The starting design was a 73-residue helical minibinder that lay against its target, a mannitol repressor from Xanthomonadales, by way of its second and third helices. Every structure and binding change described here is a computational prediction, not an experimental observation.

Target sequence: MRGQQVYPGHPDAYAHFAQFEDAFRTESDRGVAVLSMCVIEELLNERISNIVGTHSPEMVKVLAPPGRWSVLADAATMLGLLSPAERDDLKVLIKIRNWFAHKAMESLAFDHADVIDHLSRLKIYERFQVNGPAPINPRERFLNGVAAIYLIICMRDGVPPFEQQSDLHMSAT

Starting design: MKKRLFPSDSKIGKEIKKYARRAKRAKSSFEYMIILFKLAAAVYEIAEERGRPPTLEELQEALREAIRLAREL

On the binder's second helix, Phe30, Met33, Ile34 and Phe37 covered a largely hydrophobic target surface that included Tyr14, Phe17, Phe24, Ala147 and Leu151. Its third helix laid Leu56, Gln60 and Leu63 against the target's Met155. Each candidate altered the working design, the best binder so far.

## Candidate 1: positions 29, 36, 37 and 59

With glycine in place of Ser29, valine in place of Leu36, aspartate in place of Phe37 and methionine in place of Leu59, the predicted outcome was a large loss of target engagement. No reliable binding arrangement emerged. Putting a charge on the hydrophobic patch under Phe37 may have been costly, but the changes cannot be separated.

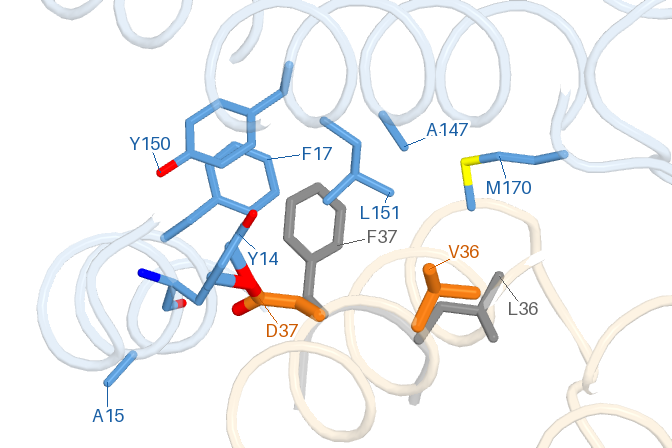
Aspartate at binder position 37 and valine at 36 near the target's Tyr14, Phe17 and Leu151, with old side chains gray, new ones orange and target residues blue. The close-ups each come from a single predicted structure, whose polar contacts are dashed; the text goes by what most predictions agree on, which may be fewer bonds.

## Candidate 2: position 30

The predicted effect of tyrosine in place of Phe30 was strongly negative. The phenylalanine had rested against the target's Phe17, Glu21, Phe24 and Leu143, whereas the variant could not be placed with confidence. That mostly nonpolar site may accommodate a hydroxyl poorly.

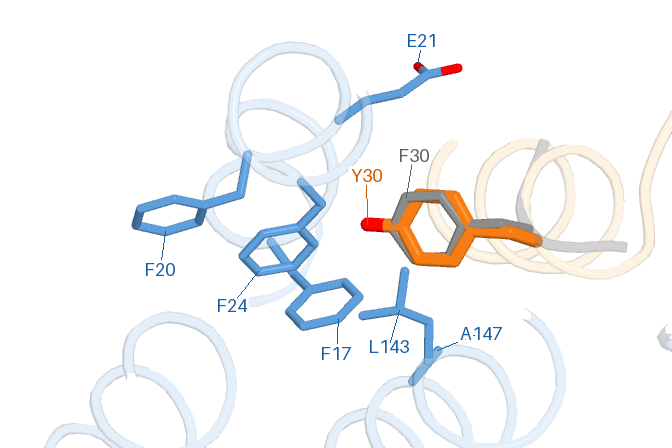
Tyrosine at binder position 30 beside the target's Phe17, Glu21, Phe24 and Leu143.

## Candidate 3: positions 53, 56, 59 and 60

A variant with glutamine in place of Pro53, methionine in place of Leu56, isoleucine in place of Leu59 and phenylalanine in place of Gln60 was predicted to perform far worse than the working design. Apart from the loop proline, these positions had lain on or near the target's Met155. The variant's placement was too uncertain to reveal a cause.

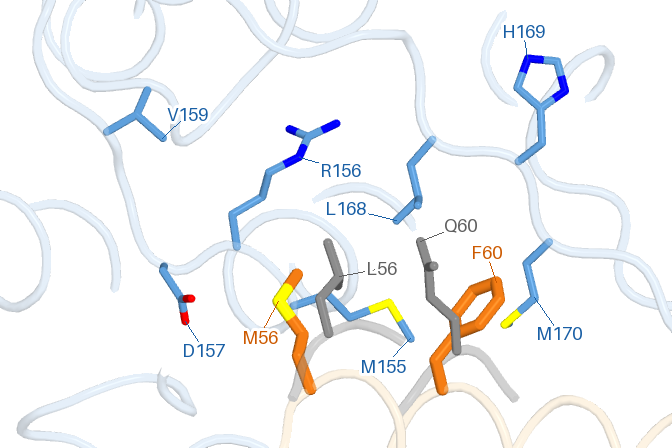
Phenylalanine at binder position 60 and methionine at 56 near the target's Met155, Leu168 and Met170.

## Candidate 4: position 60

Introducing only phenylalanine in place of Gln60 was expected to weaken binding. The ring kept the target's Met155 and also reached Leu168 and Met170, while the binder's Ile67 lost the target's Asn131. These contacts do not clearly explain the decline.

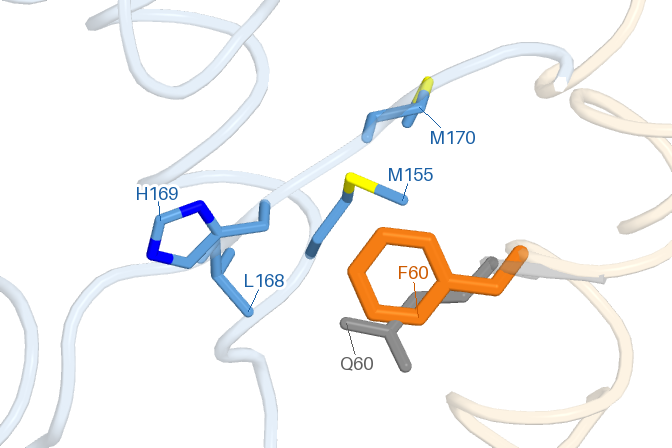
Phenylalanine at binder position 60 among the target's Met155, Leu168 and Met170.

## Candidate 5: position 37

For isoleucine in place of Phe37, the computed change in binding was an increase, and this became the working design. Isoleucine retained the target's Tyr14, Phe17 and Leu151 but gave up Ala147 and Tyr150. A compact hydrophobic group perhaps let the helix sit more comfortably than a ring did.

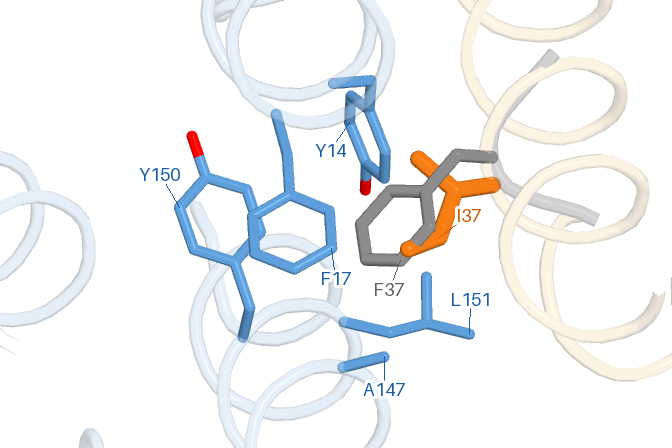
Isoleucine at binder position 37 facing the target's Tyr14, Phe17 and Leu151.

## Candidate 6: position 33

Serine in place of Met33 brought a large predicted loss of engagement. Methionine had nestled among the target's Phe128, Val130, Ala147 and Ala148; serine instead hydrogen-bonded to Gln129 and Asn144. The binder's Tyr32 and Leu36 also lost hold of the target's Val130. Polar bonds apparently could not make up for the missing hydrophobic packing.

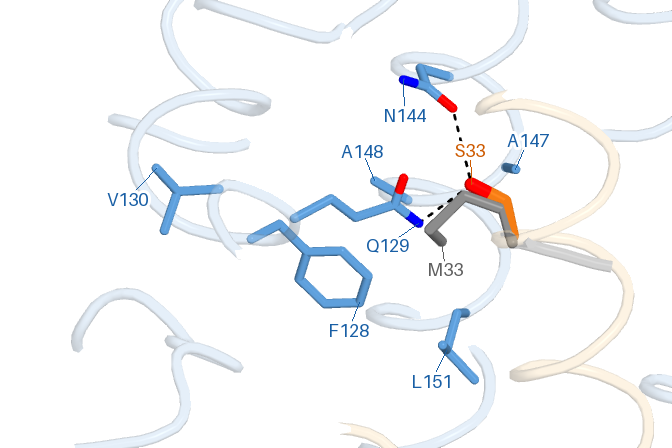
Serine at binder position 33 near the target's Gln129, Val130 and Asn144.

## Candidate 7: position 33

Phenylalanine in place of Met33 had a strongly negative effect on modelled binding. It kept methionine's target partners and added Asn144, so lost contacts were not the explanation. Taken with the serine result, this suggested a pocket suited to a side chain both nonpolar and flexible.

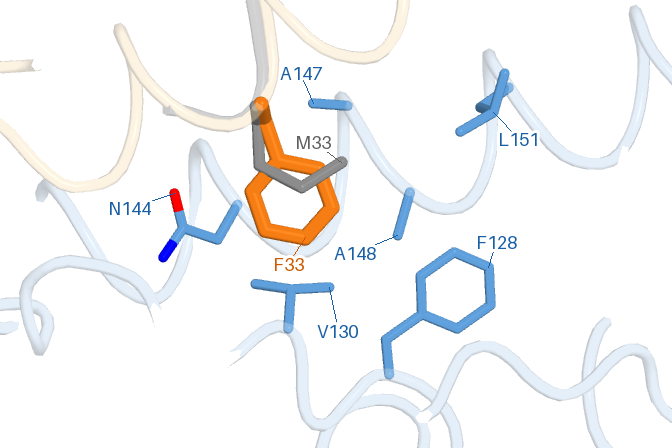
Phenylalanine at binder position 33 among the target's Phe128, Val130, Ala147 and Ala148.

## Candidate 8: position 63

The variant with glycine in place of Leu63 was predicted to fall far behind the working design. Leucine had spanned the target's Leu151, Met155 and Met170, while glycine only grazed Met170. The change probably left a hydrophobic gap and may have loosened the third helix.

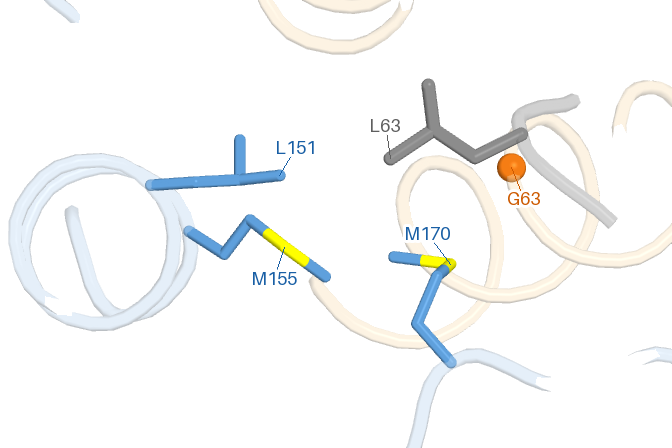
Glycine at binder position 63 opposite the target's Leu151, Met155 and Met170.

## Candidate 9: position 48

Lysine in place of Glu48 was expected to leave binding about the same, and the working design stayed as it was. Glutamate had only brushed the target's Pro11, and lysine found no lasting partner. Charge seemed to matter little at this edge.

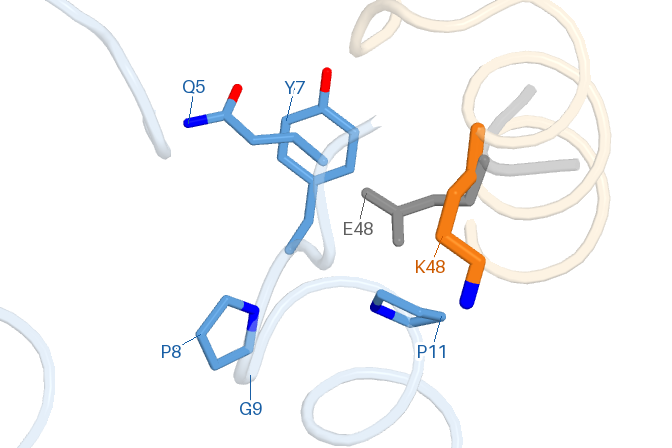
Lysine at binder position 48 near the target's Gln5 and Pro11.

## Candidate 10: position 70

With methionine in place of Ala70, computed binding increased, and the change was carried forward. Alanine, late in the third helix, had made no consistent target contact, and methionine just reached the target's Pro133. Meanwhile, the binder's Tyr32, Leu36 and Ile67 lost interactions with the target's Val130. The contacts leave this gain unexplained.

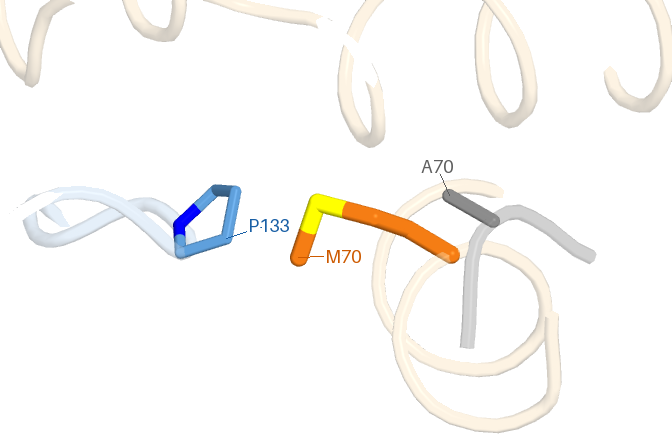
Methionine at binder position 70 near the target's Pro133.

## Candidate 11: position 37

The predicted outcome of tyrosine in place of Ile37 was a large loss. Tyrosine kept isoleucine's partners, added the target's Ala147 and Tyr150, and hydrogen-bonded to the backbone of Ala147 and Leu151. However, the binder's Lys38 left the target's Ala18. As with phenylalanine, a ring reached more residues yet fared worse than isoleucine, possibly through crowding.

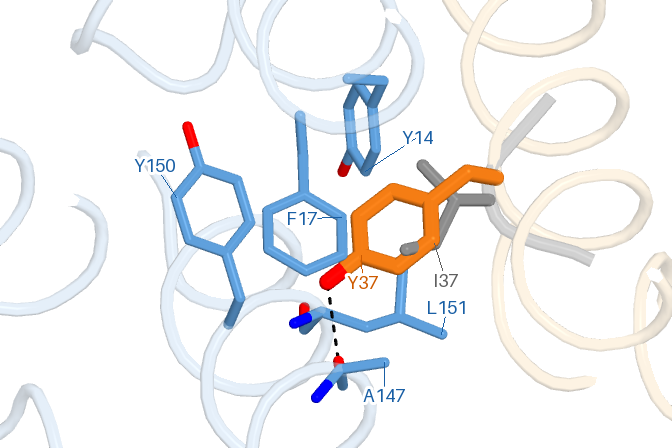
Tyrosine at binder position 37 among the target's Tyr14, Phe17, Ala147 and Leu151.

## Candidate 12: position 29

The modelled effect of phenylalanine in place of Ser29 was sharply negative. Serine had sat against the target's Ile136 and Glu140, its backbone hydrogen-bonded to Asn144. The ring lay against Tyr125, Val130, Pro133, Pro135 and Asn144 without that bond. Its bulk may have disturbed a close fit.

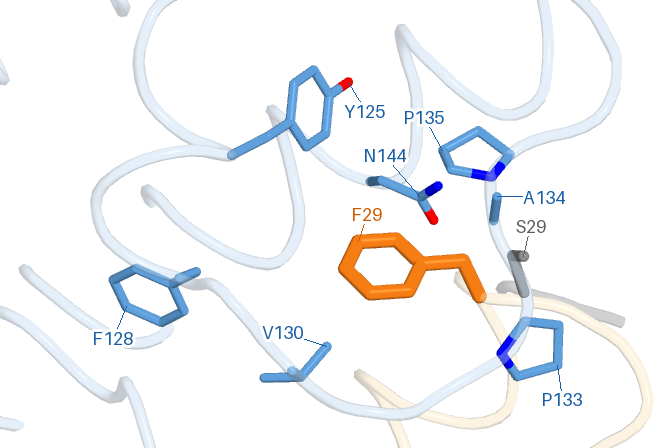
Phenylalanine at binder position 29 beside the target's Tyr125, Val130, Pro135 and Asn144.

## Candidate 13: position 30

Tyrosine in place of Phe30, now tried alongside Ile37 and Met70, was predicted to perform worse than the working design. This time the ring held phenylalanine's target contacts and added Ala147, though the binder's Ile67 lost the target's Ala172. The decline in both backgrounds was consistent with a cost for burying the hydroxyl.

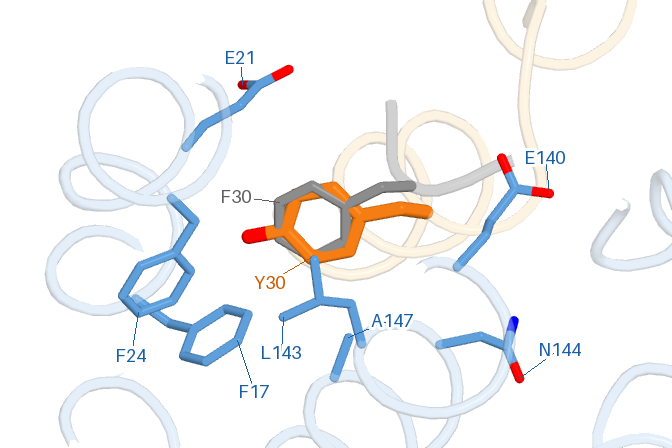
Tyrosine at binder position 30 among the target's Phe17, Phe24, Leu143 and Ala147.

## Candidate 14: positions 41, 44, 48 and 73

Adding lysine in place of Ala41, threonine in place of Tyr44, lysine in place of Glu48 and alanine in place of Leu73 was expected to tighten binding, and all four entered the working design. Alanine 41 had touched only the target's Tyr14; lysine also reached Ala15 and formed a salt bridge with Asp12. Threonine gave up the target's Pro11 and only skimmed Tyr14, while positions 48 and 73 made no persistent contact. The salt bridge was a plausible contributor, but no candidate isolated it.

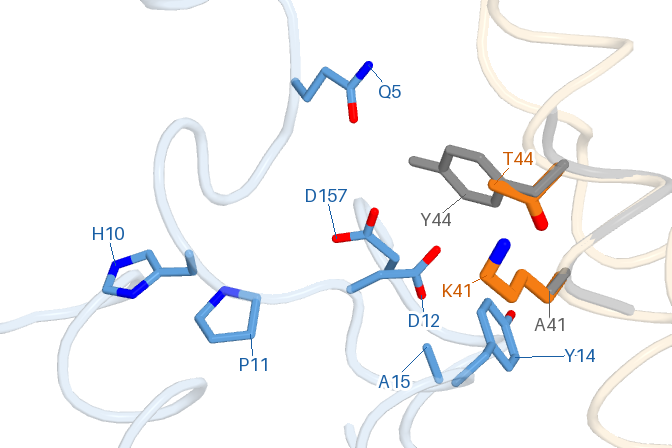
Threonine at binder position 44 and lysine at 41 near the target's Pro11, Asp12 and Tyr14.

## Candidate 15: position 38

For glutamate in place of Lys38, the computed change in binding was a large decrease. Lysine had leaned on the target's Ala18, whereas glutamate hydrogen-bonded to the backbone of Phe17. The binder shifted, and its Phe30 lost the target's Phe17. A negative charge may have been unwelcome near the target's Glu21.

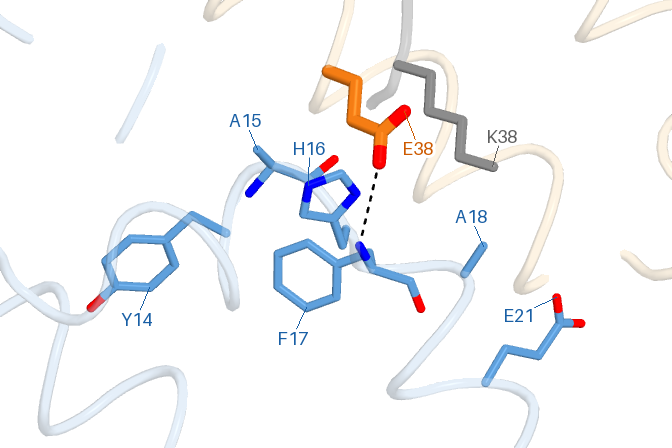
Glutamate at binder position 38 near the target's Phe17, Ala18 and Glu21.

## Candidate 16: positions 15, 30, 37 and 56

Arginine in place of Glu15, leucine in place of Phe30, leucine in place of Ile37 and glutamate in place of Leu56 together gave a predicted loss of engagement. Position 15 stayed clear of the target. Leu30 kept only the target's Phe24, while Leu37 added Tyr150. Glu56 traded the target's Met155 and Leu168 for a salt bridge with Arg156, but sat close to the like-charged Asp157. Reduced hydrophobic packing could explain the loss, though no single change can be blamed.

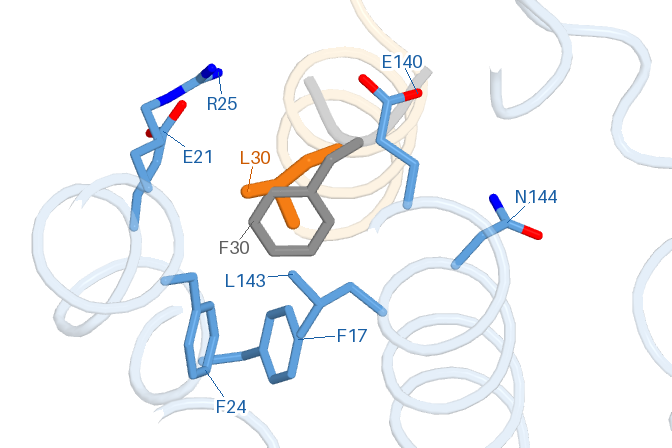
Leucine at binder position 30 near the target's Phe17, Phe24 and Leu143.

## Candidate 17: position 36

Aspartate in place of Leu36 had a strongly negative predicted effect. Leucine had made only slight contact with the target's Gln129, and aspartate was similarly marginal against Leu151. Nearby, the binder's Ser29 and Tyr32 lost their hydrogen bonds to the target's Asn144 and Gln129. A charge beside the hydrophobic core may have unsettled the helix or its seating.

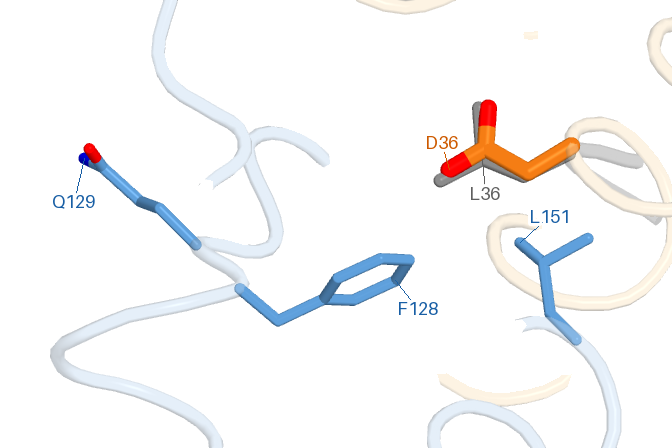
Aspartate at binder position 36 near the target's Phe128, Gln129 and Leu151.

## Candidate 18: position 40

The variant with glycine in place of Ala40 was modelled as binding less well than the working design. Alanine's methyl group had pressed against the target's Tyr14, which glycine scarcely reached, and the same Ser29 and Tyr32 hydrogen bonds disappeared. Both lost packing and a more flexible helix may have contributed.

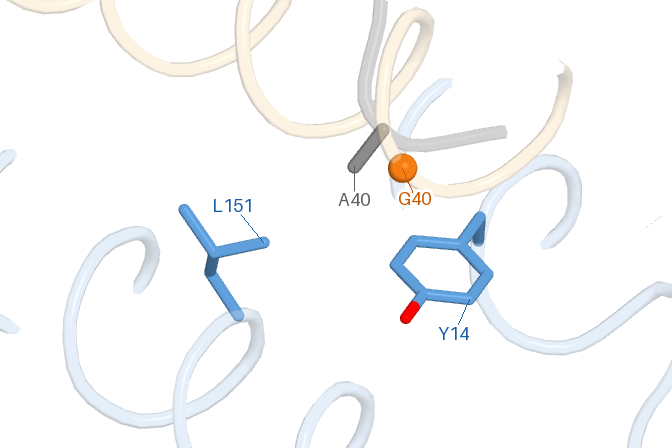
Glycine at binder position 40 near the target's Tyr14 and Leu151.

## The final design

The best design overall was candidate 14, which differed from the start by Ile37, Lys41, Thr44, Lys48, Met70 and Ala73. It was predicted to bind far better than the start, with a confidently modelled interface.

Final design: MKKRLFPSDSKIGKEIKKYARRAKRAKSSFEYMIILIKLAKAVTEIAKERGRPPTLEELQEALREAIRLMREA

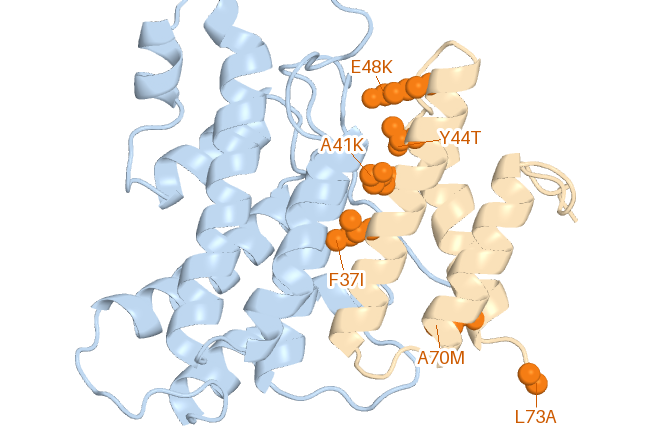
The final complex, with the target pale blue, the binder pale orange and side chains that differ from the start as orange spheres.

The predictions favored a closely fitted hydrophobic core on the binder's second helix: phenylalanine at 30 against the target's Phe17 and Phe24, flexible methionine at 33 against Val130 and Ala147, compact isoleucine at 37 against Tyr14 and Leu151, and alanine at 40 against Tyr14. On the third helix, they favored leucine at 63 over the target's Met155 and Met170, and methionine at 70 for less clear reasons. Around the rim, they favored a small serine at 29, lysine at 38 and, more tentatively, lysine at 41 facing the target's Asp12.

They disfavored aromatic rings at binder positions 29, 33, 37 and 60, tyrosine at 30, serine at 33, acidic residues at 36 and 38, and glycine at 40 and 63. For this target, predicted binding seemed to depend more on how well a side chain fitted than on how many residues it touched.